Engineer: The starting design is a 72-residue minibinder against a PTS EIIB type-3 domain-containing protein from the Bacillus cereus group.

Target sequence: MSQENNISSVISKNLETANILVVGGHNIWHERIKNNLPNALTLSQGENNIDSHSIRNMDIICVETTFMNHPVYNKIKKLNIDIPIVYTKVQQDVDDLLLELSKLV

Starting binder: GASESYMEITIEVPPVDDDLESAARLIFRVSSFLLDFGVDGEAIYEIADKIFKNPGERLEFNFRVPRSKILQ

Folding the sequences together gives this model.
């Protein structure tokens, strides 16, 4: 109980002031992002209204590859930015799936 | 029941410059983001250590995180 809560609070406040861009993903993903990172800018698939200056001012860029926003991602890559990029992909563990299916026969 | 799905997370970290404040700010922001995405604190310390010890290098890290741990 000592200082863990204080450290977590400092980390949360730092992230709350960060300029975070979330590119891609469906509406459910963006609602989870907004609930946890309310100041994040989200651009779902098909939302491509962002200029180069705004991208270069981001502190972190998160690219959801399951529902890729190709126009914005391509723009990000062309800018050759010095910003951390986090790629996320939702996966099912195939071995676990096959095991579960085998229990049904 | 159904098996647990997971999220594969890959982070590309740009080269940090010699400026200690800039490096620390980047490390804090990367660490904060990964913590919210359920990455274990031990792995985050390892990432921070590698970023700090390899200035000027572009680094890449990959994790698999159960979806139940993401954005709790």
């Amino acid at each position: 109980m000592s200082q863990e809560n204080n450290i977590s609070s400092v980390i949360s406040k730092n992230l709350e002031t960060a300029n975070i861009l979330v590119v891609g993903g469906h509406n459910i993903w963006h609602e989870r992002i907004k609930n946890n990172l309310p100041n994040a800018l989200t651009l779902s698939q098909g939302e491509n209204n962002i200029d180069s200056h705004s991208i270069r001012n981001m502190d972190i860029i998160c690219v959801e590859t399951t529902f890729m926003n190709h126009p914005v991602y391509n723009k990000i890559k062309k800018l050759n930015i010095d910003i951390p990029i986090v790629y996320t992909k939702v996966q099912q563990d195939v071995d676990d799936l096959l095991l579960e299916l085998s229990k049904l026969v | 029941g159904a098996s647990e799905s997971y999220m594969e997370i890959t982070i590309e970290v740009p080269p940090v410059d010699d400026d200690l404040e800039s490096a620390a700010r980047l490390i804090f922001r990367v660490s904060s983001f990964l913590l919210d995405f359920g990455v274990d604190g031990e792995a985050i310390y390892e990432i921070a250590d590698k970023i700090f010890k390899n200035p000027g290098e572009r680094l890449e890290f990959n994790f698999r995180v159960p979806r139940s741990k993401i954005l709790q």

How does it sit?

Analyst: Nothing here has been made or tested, so every structure and outcome is computed. The binder's first strand pairs with the target's edge strand through backbone hydrogen bonds to Ile85, Tyr87 and Lys89. The binder's first helix lays Phe33 against the target's Ile20, Leu37, Ile60, Cys62 and Val86, and its tail rests on the target helix bearing Trp29 and Arg32.

Engineer: The first round puts methionine in place of the binder's Phe37, which packs against the target's Trp29. What happens?

Analyst: It ranks lower, with no dependable pose, so the starting design remains the reference. A flexible chain may be a poor substitute for a flat ring beside tryptophan.

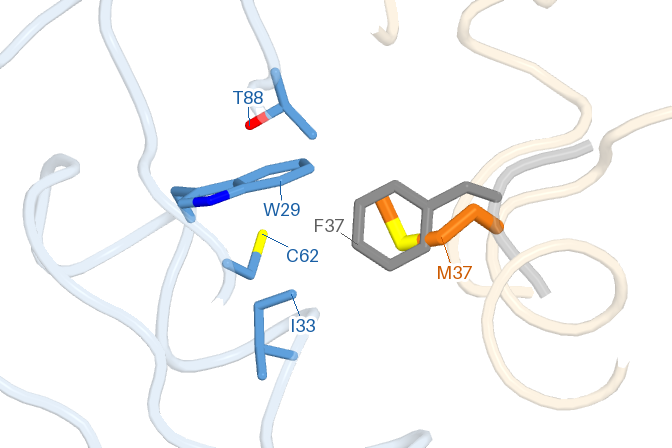
Methionine in place of Phe37 near the target's Trp29, Ile33, Cys62 and Thr88, with the old side chain gray, the new one orange and target residues blue. Each close-up shows one of several predicted models, with close polar atoms joined by dashes; the discussion ignores those that don't recur across predictions.

Engineer: What about phenylalanine in place of the binder's Leu71? That tail leucine touches the target's Trp29, Arg32, Ile33 and Asn36, with a backbone hydrogen bond to Asn36.

Analyst: That is a large predicted gain, and it becomes the reference. The ring lies against the target's Arg32, Ile33, Asn36 and now Leu37, giving up Trp29 and the hydrogen bond. Elsewhere, the binder's Tyr6 loses its side-chain contacts with the target's Gln91, and the binder's Ser32 leaves the target's Leu15. The larger nonpolar surface probably fills this site more completely.

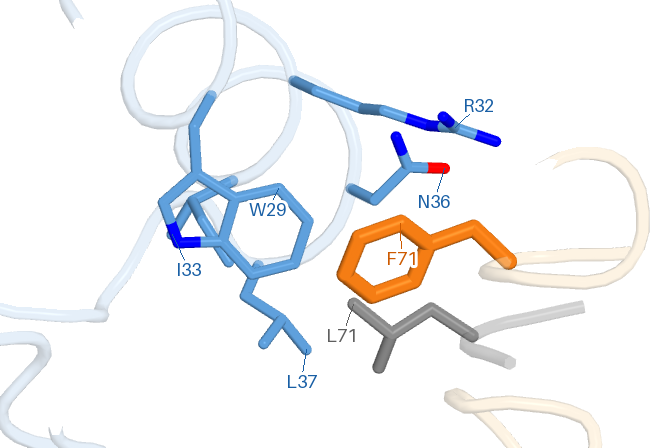
Phenylalanine in place of Leu71, with the target's Trp29, Arg32, Ile33, Asn36 and Leu37.

Engineer: Next is aspartate in place of the binder's Glu8, a strand residue that pairs its backbone with the target's Lys89 and hydrogen bonds to Gln91.

Analyst: The variant is predicted to bind much worse and has no reliable placement. The charge is unchanged, but aspartate is shorter and less suited to strands, which could weaken the pairing.

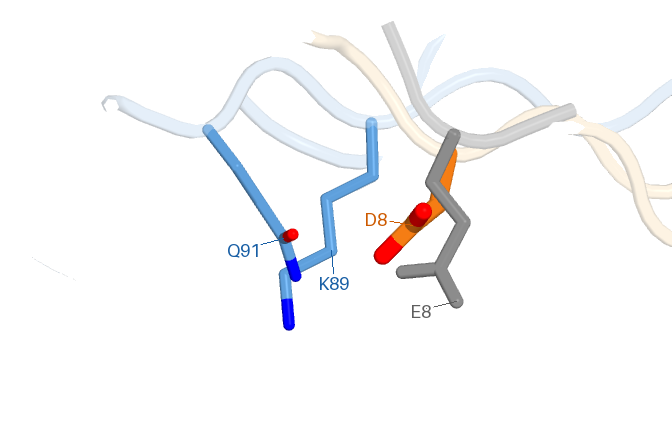
Aspartate in place of Glu8, overlaid on the reference pose by the target's Lys89 and Gln91.

Engineer: And glycine in place of the binder's Ser32, a helix residue that now has no lasting target contact?

Analyst: The calculation strongly disfavors it and leaves the pose uncertain. Contacts don't explain this, though glycine may loosen the helix right beside the binder's Phe33.

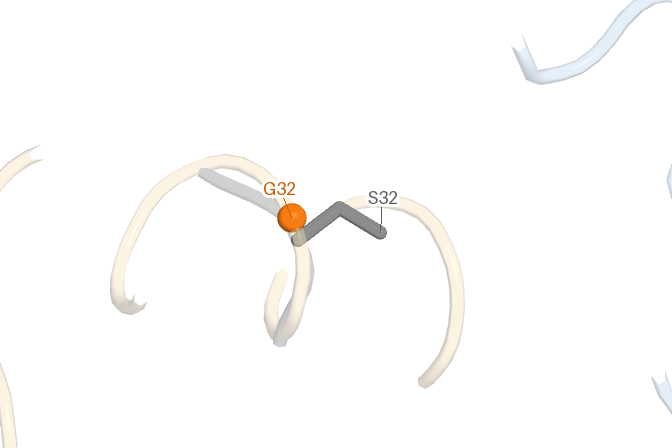
Glycine in place of Ser32, overlaid on the reference pose, with no target residue near enough to show.

Engineer: On the same binder helix, Phe28 leans on the target's Leu15. How does isoleucine in place of Phe28 fare?

Analyst: It ranks about level, so the reference stands. Isoleucine touches the target's Ile11 instead, while the binder's Ser32 returns to the target's Leu15. One nonpolar contact seems to stand in for another.

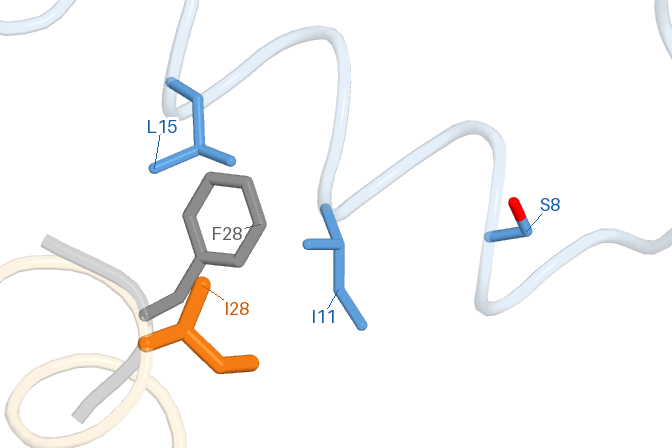
Isoleucine in place of Phe28, near the target's Ser8, Ile11 and Leu15.

Engineer: Take histidine in place of the binder's Phe71, whose ring meets the target's Arg32, Ile33, Asn36 and Leu37.

Analyst: That is expected to reduce affinity sharply, and no convincing pose emerges. Histidine is aromatic too, but smaller and more polar, likely a poor match for isoleucine and leucine neighbors.

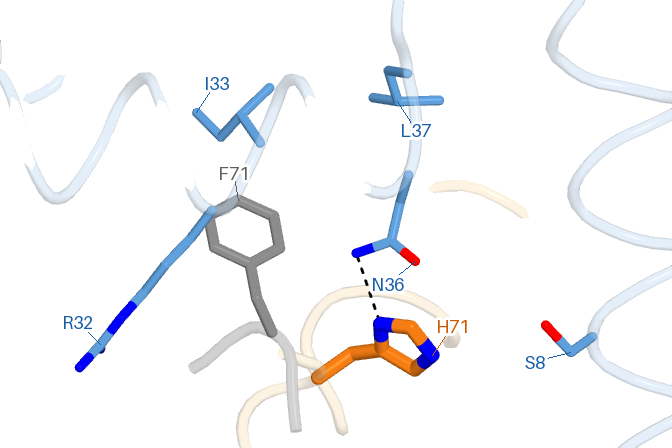
Histidine in place of Phe71, with the target's Arg32, Ile33, Asn36 and Leu37.

Engineer: This round has methionine in place of the binder's Ser3, which grazes the target's Gln92, and tyrosine in place of its Phe28, which rests on the target's Leu15.

Analyst: Predicted binding is essentially unchanged, and neither mutation is kept. Met3 reaches the target's Leu97, Tyr28 finds no consistent partner, and the binder's Ser32 again meets the target's Leu15. The effects could cancel, or both positions may matter little.

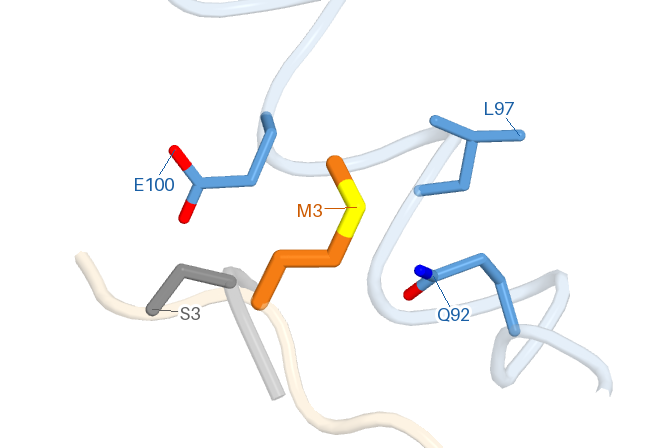
Methionine in place of Ser3, near the target's Gln92, Leu97 and Glu100.

Engineer: What follows from tyrosine in place of the binder's Arg25, a helix residue without a persistent target contact?

Analyst: A large predicted loss, with no trustworthy pose. The contacts offer no explanation. Losing the charge or adding a bulky ring might disturb the surroundings, but that is conjecture.

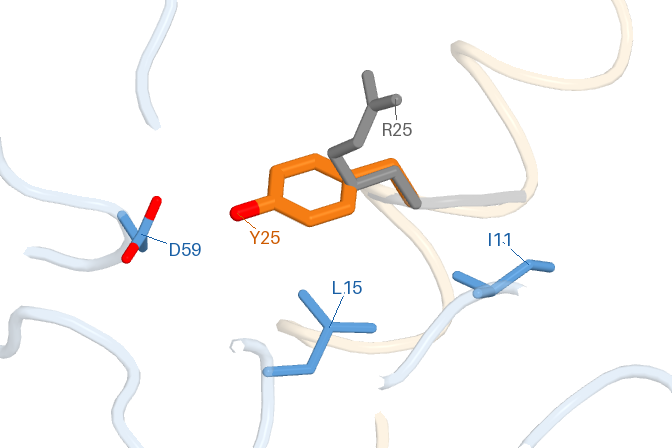
Tyrosine in place of Arg25, overlaid on the reference pose near the target's Ile11, Leu15 and Asp59.

Engineer: Now consider phenylalanine in place of the binder's Ala24 and glutamine in place of its Ile70. Ala24, in the helix, has no regular target partner. Ile70, in the tail, packs on the target's Trp29 and makes a backbone hydrogen bond to Arg32.

Analyst: The pair ranks higher and becomes the reference. Phe24 also lacks a stable contact. Gln70 leaves the target's Trp29, keeps the backbone bond and adds a side-chain hydrogen bond to Arg32. The binder's Phe71 picks up the target's Trp29 and its Phe37 meets the target's Thr88, while its Glu12 loses a salt bridge to the target's Lys77. An amide plausibly suits the neighboring arginine, but neither mutation can be credited alone.

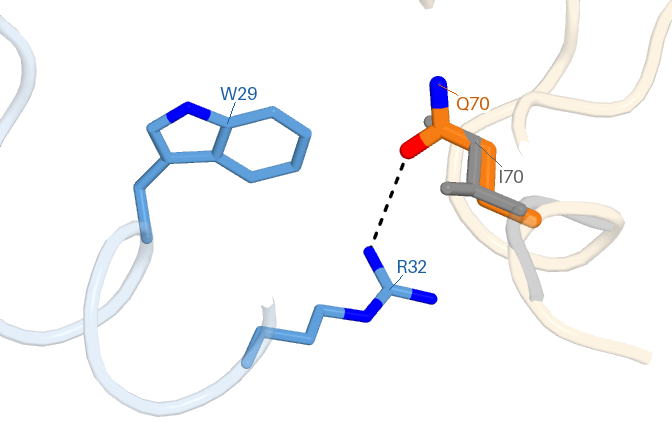
Glutamine in place of Ile70, beside the target's Trp29 and Arg32.

Engineer: How about glutamate in place of the binder's Met7, with glutamine in place of its Arg67? Met7 packs from the strand onto the target's Trp29 and Thr88. Arg67, in the tail, makes a backbone hydrogen bond to the target's Arg32, bringing like charges close.

Analyst: Together they are predicted to bind far worse, and the pose is unresolved. Burying a charge against tryptophan could be costly, although the two effects can't be separated.

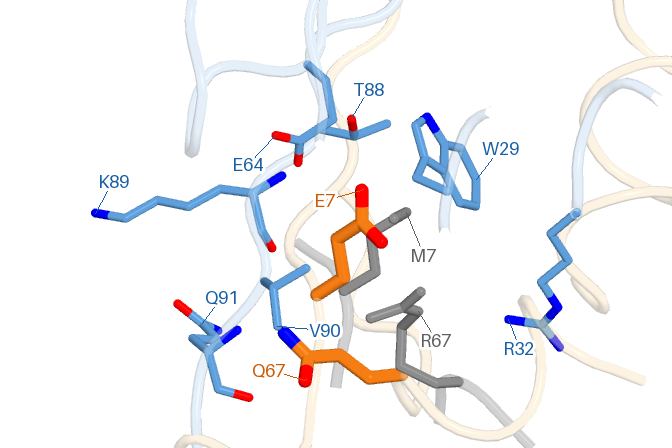
Glutamate in place of Met7 and glutamine in place of Arg67, overlaid on the reference pose near the target's Trp29, Arg32, Thr88 and Val90.

Engineer: The binder's helix residue Arg29 forms a salt bridge with the target's Asp59, and its loop residue Arg58 forms one with the target's Asp82. What about histidine in place of each?

Analyst: The combination ranks far lower, without a credible pose. Histidine is shorter and mostly neutral, so it probably sustains neither bridge. Which one matters more is unknown.

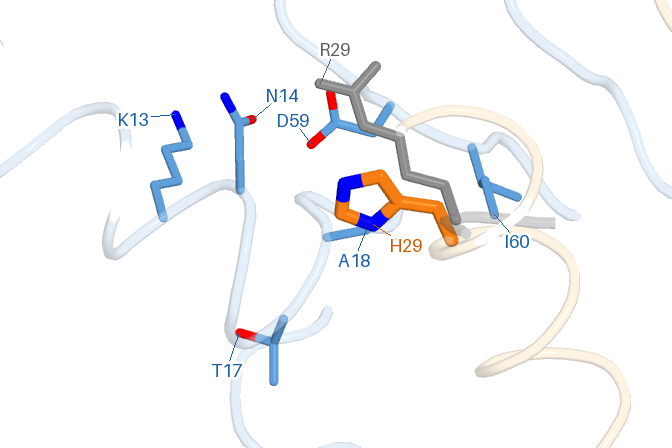
Histidine in place of Arg29, overlaid on the reference pose near the target's Ala18, Asp59 and Ile60.

Engineer: Suppose we put leucine in place of the binder's Phe71, which currently touches the target's Trp29, Arg32, Asn36 and Leu37.

Analyst: Restoring the original residue is strongly disfavored by the calculation, and the binder has no clear placement. Alongside the histidine result, this suggests that the site needs both size and nonpolar character.

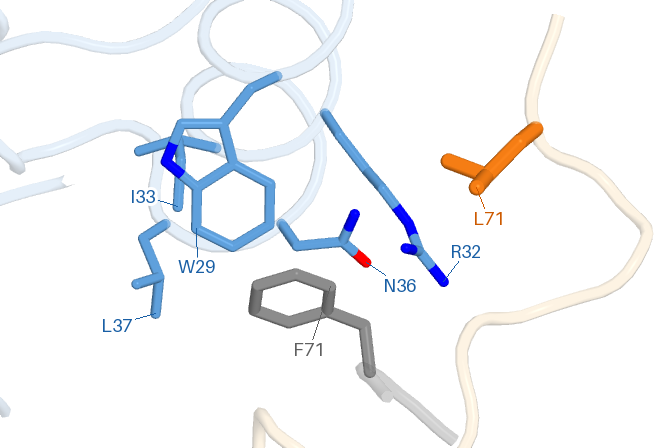
Leucine in place of Phe71, overlaid on the reference pose with the target's Trp29, Arg32, Ile33, Asn36 and Leu37.

Engineer: And tyrosine in place of the binder's Ile9, a strand residue that only brushes the target's Val86, Tyr87 and Thr88?

Analyst: Predicted binding is much worse, with no settled pose. Such light contacts explain little, but a long ring may crowd the paired strands or the binder's own core.

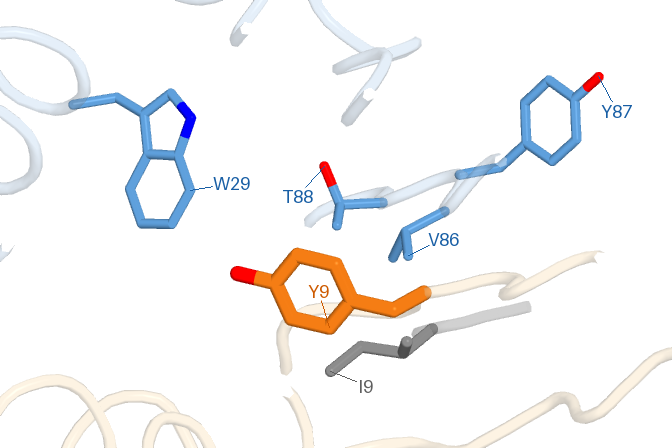
Tyrosine in place of Ile9, overlaid on the reference pose near the target's Trp29, Val86, Tyr87 and Thr88.

Engineer: What does tyrosine in place of the binder's Glu8 do? The glutamate still pairs its backbone with the target's Lys89, and now packs against Gln91.

Analyst: It brings a steep predicted loss and an unreliable pose. Tyrosine suits strands, and aspartate kept the charge, so neither property seems sufficient. Glutamate's combination of reach and polarity may be what fits.

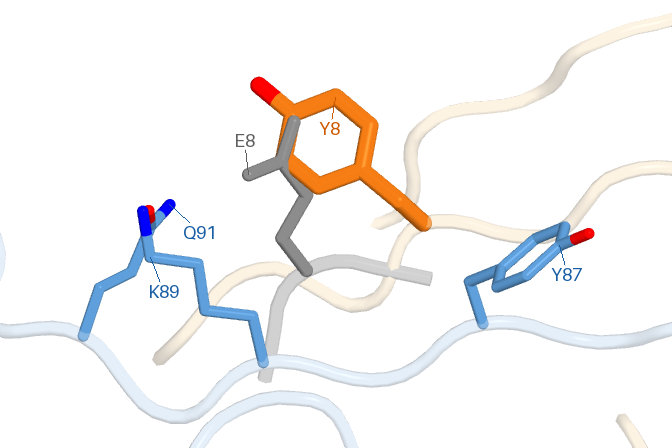
Tyrosine in place of Glu8, overlaid on the reference pose by the target's Tyr87, Lys89 and Gln91.

Engineer: Then there is tyrosine in place of the binder's Phe33, the helix residue set against the target's Ile20, Ile60, Cys62 and Val86.

Analyst: This is expected to reduce affinity greatly, and no firm pose appears. The added hydroxyl would probably enter a nonpolar pocket with little room and no good hydrogen-bond partner.

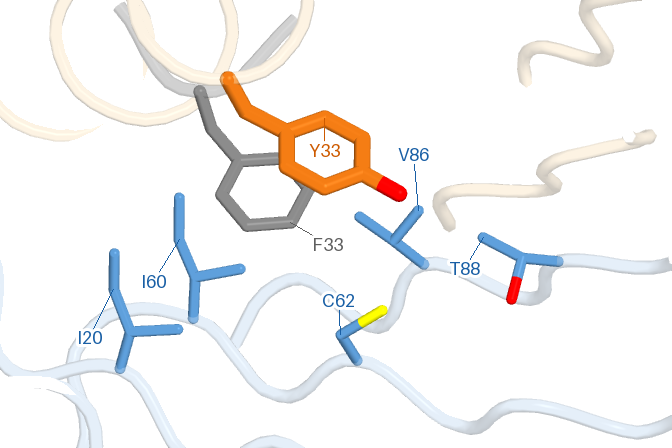
Tyrosine in place of Phe33, overlaid on the reference pose among the target's Ile20, Ile60, Cys62, Val86 and Thr88.

Engineer: What about leucine in place of the binder's Arg67, with its backbone bond to the target's Arg32 and its like charge nearby?

Analyst: The calculation favors it, making it the new reference. Leu67 keeps the backbone bond and removes the charge conflict. The binder's Ser5 gains contact with the target's Glu100, while the binder loses backbone bonds from Tyr6 to the target's Gln91 and from Gln70 to the target's Arg32, plus Phe37's contact with the target's Thr88. Relief of repulsion is a likely reason. Glutamine also removed that charge, so its round's predicted loss may stem from Glu7, though that is unproven.

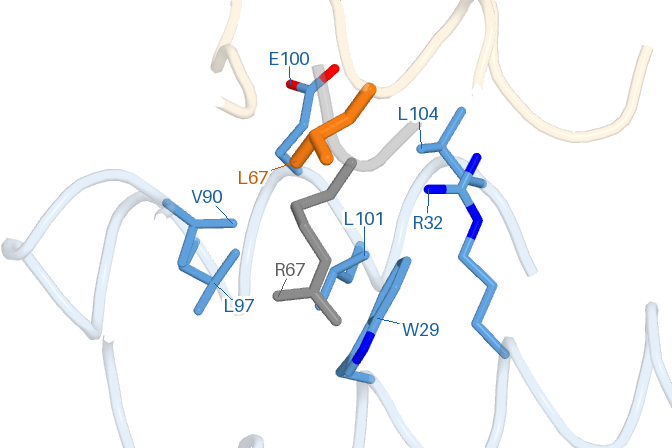
Leucine in place of Arg67, with the target's Trp29, Arg32, Val90, Leu97, Glu100, Leu101 and Leu104.

Engineer: Which design comes out best overall?

Analyst: The one carrying Phe24, Leu67, Gln70 and Phe71. It is predicted to bind far better than the start, with a confidently modelled interface.

Final binder: GASESYMEITIEVPPVDDDLESAFRLIFRVSSFLLDFGVDGEAIYEIADKIFKNPGERLEFNFRVPLSKQFQ

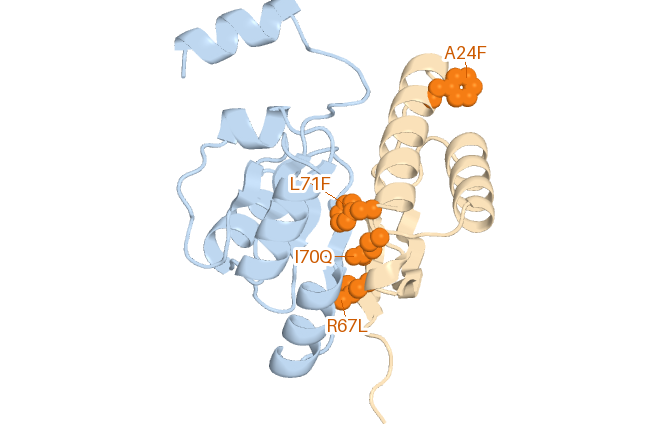
The whole final complex, with the target pale blue, the binder pale orange and side chains that differ from the start as orange spheres.

Engineer: So what does this target want from a binder?

Analyst: The predictions favor a strand paired with the target's Ile85, Tyr87 and Lys89, with glutamate at binder position 8 and isoleucine at 9. They favor phenylalanine at binder positions 33, 37 and 71, covering the target's Ile60 and Val86 pocket, its Trp29, and its helix face around Leu37, respectively. Near the target's Arg32, they prefer leucine to arginine at binder position 67, with glutamine at 70 supported only alongside Phe24. On evidence from paired mutations, they also favor keeping the binder's Met7 against the target's Trp29, and its Arg29 and Arg58 facing the target's aspartates.

Binder position 28 appears tolerant. The calculations disfavor smaller or more polar replacements for the interface phenylalanines, glycine at binder position 32, and tyrosine at 8, 9 or 25, so even a residue with little target contact can be costly to change.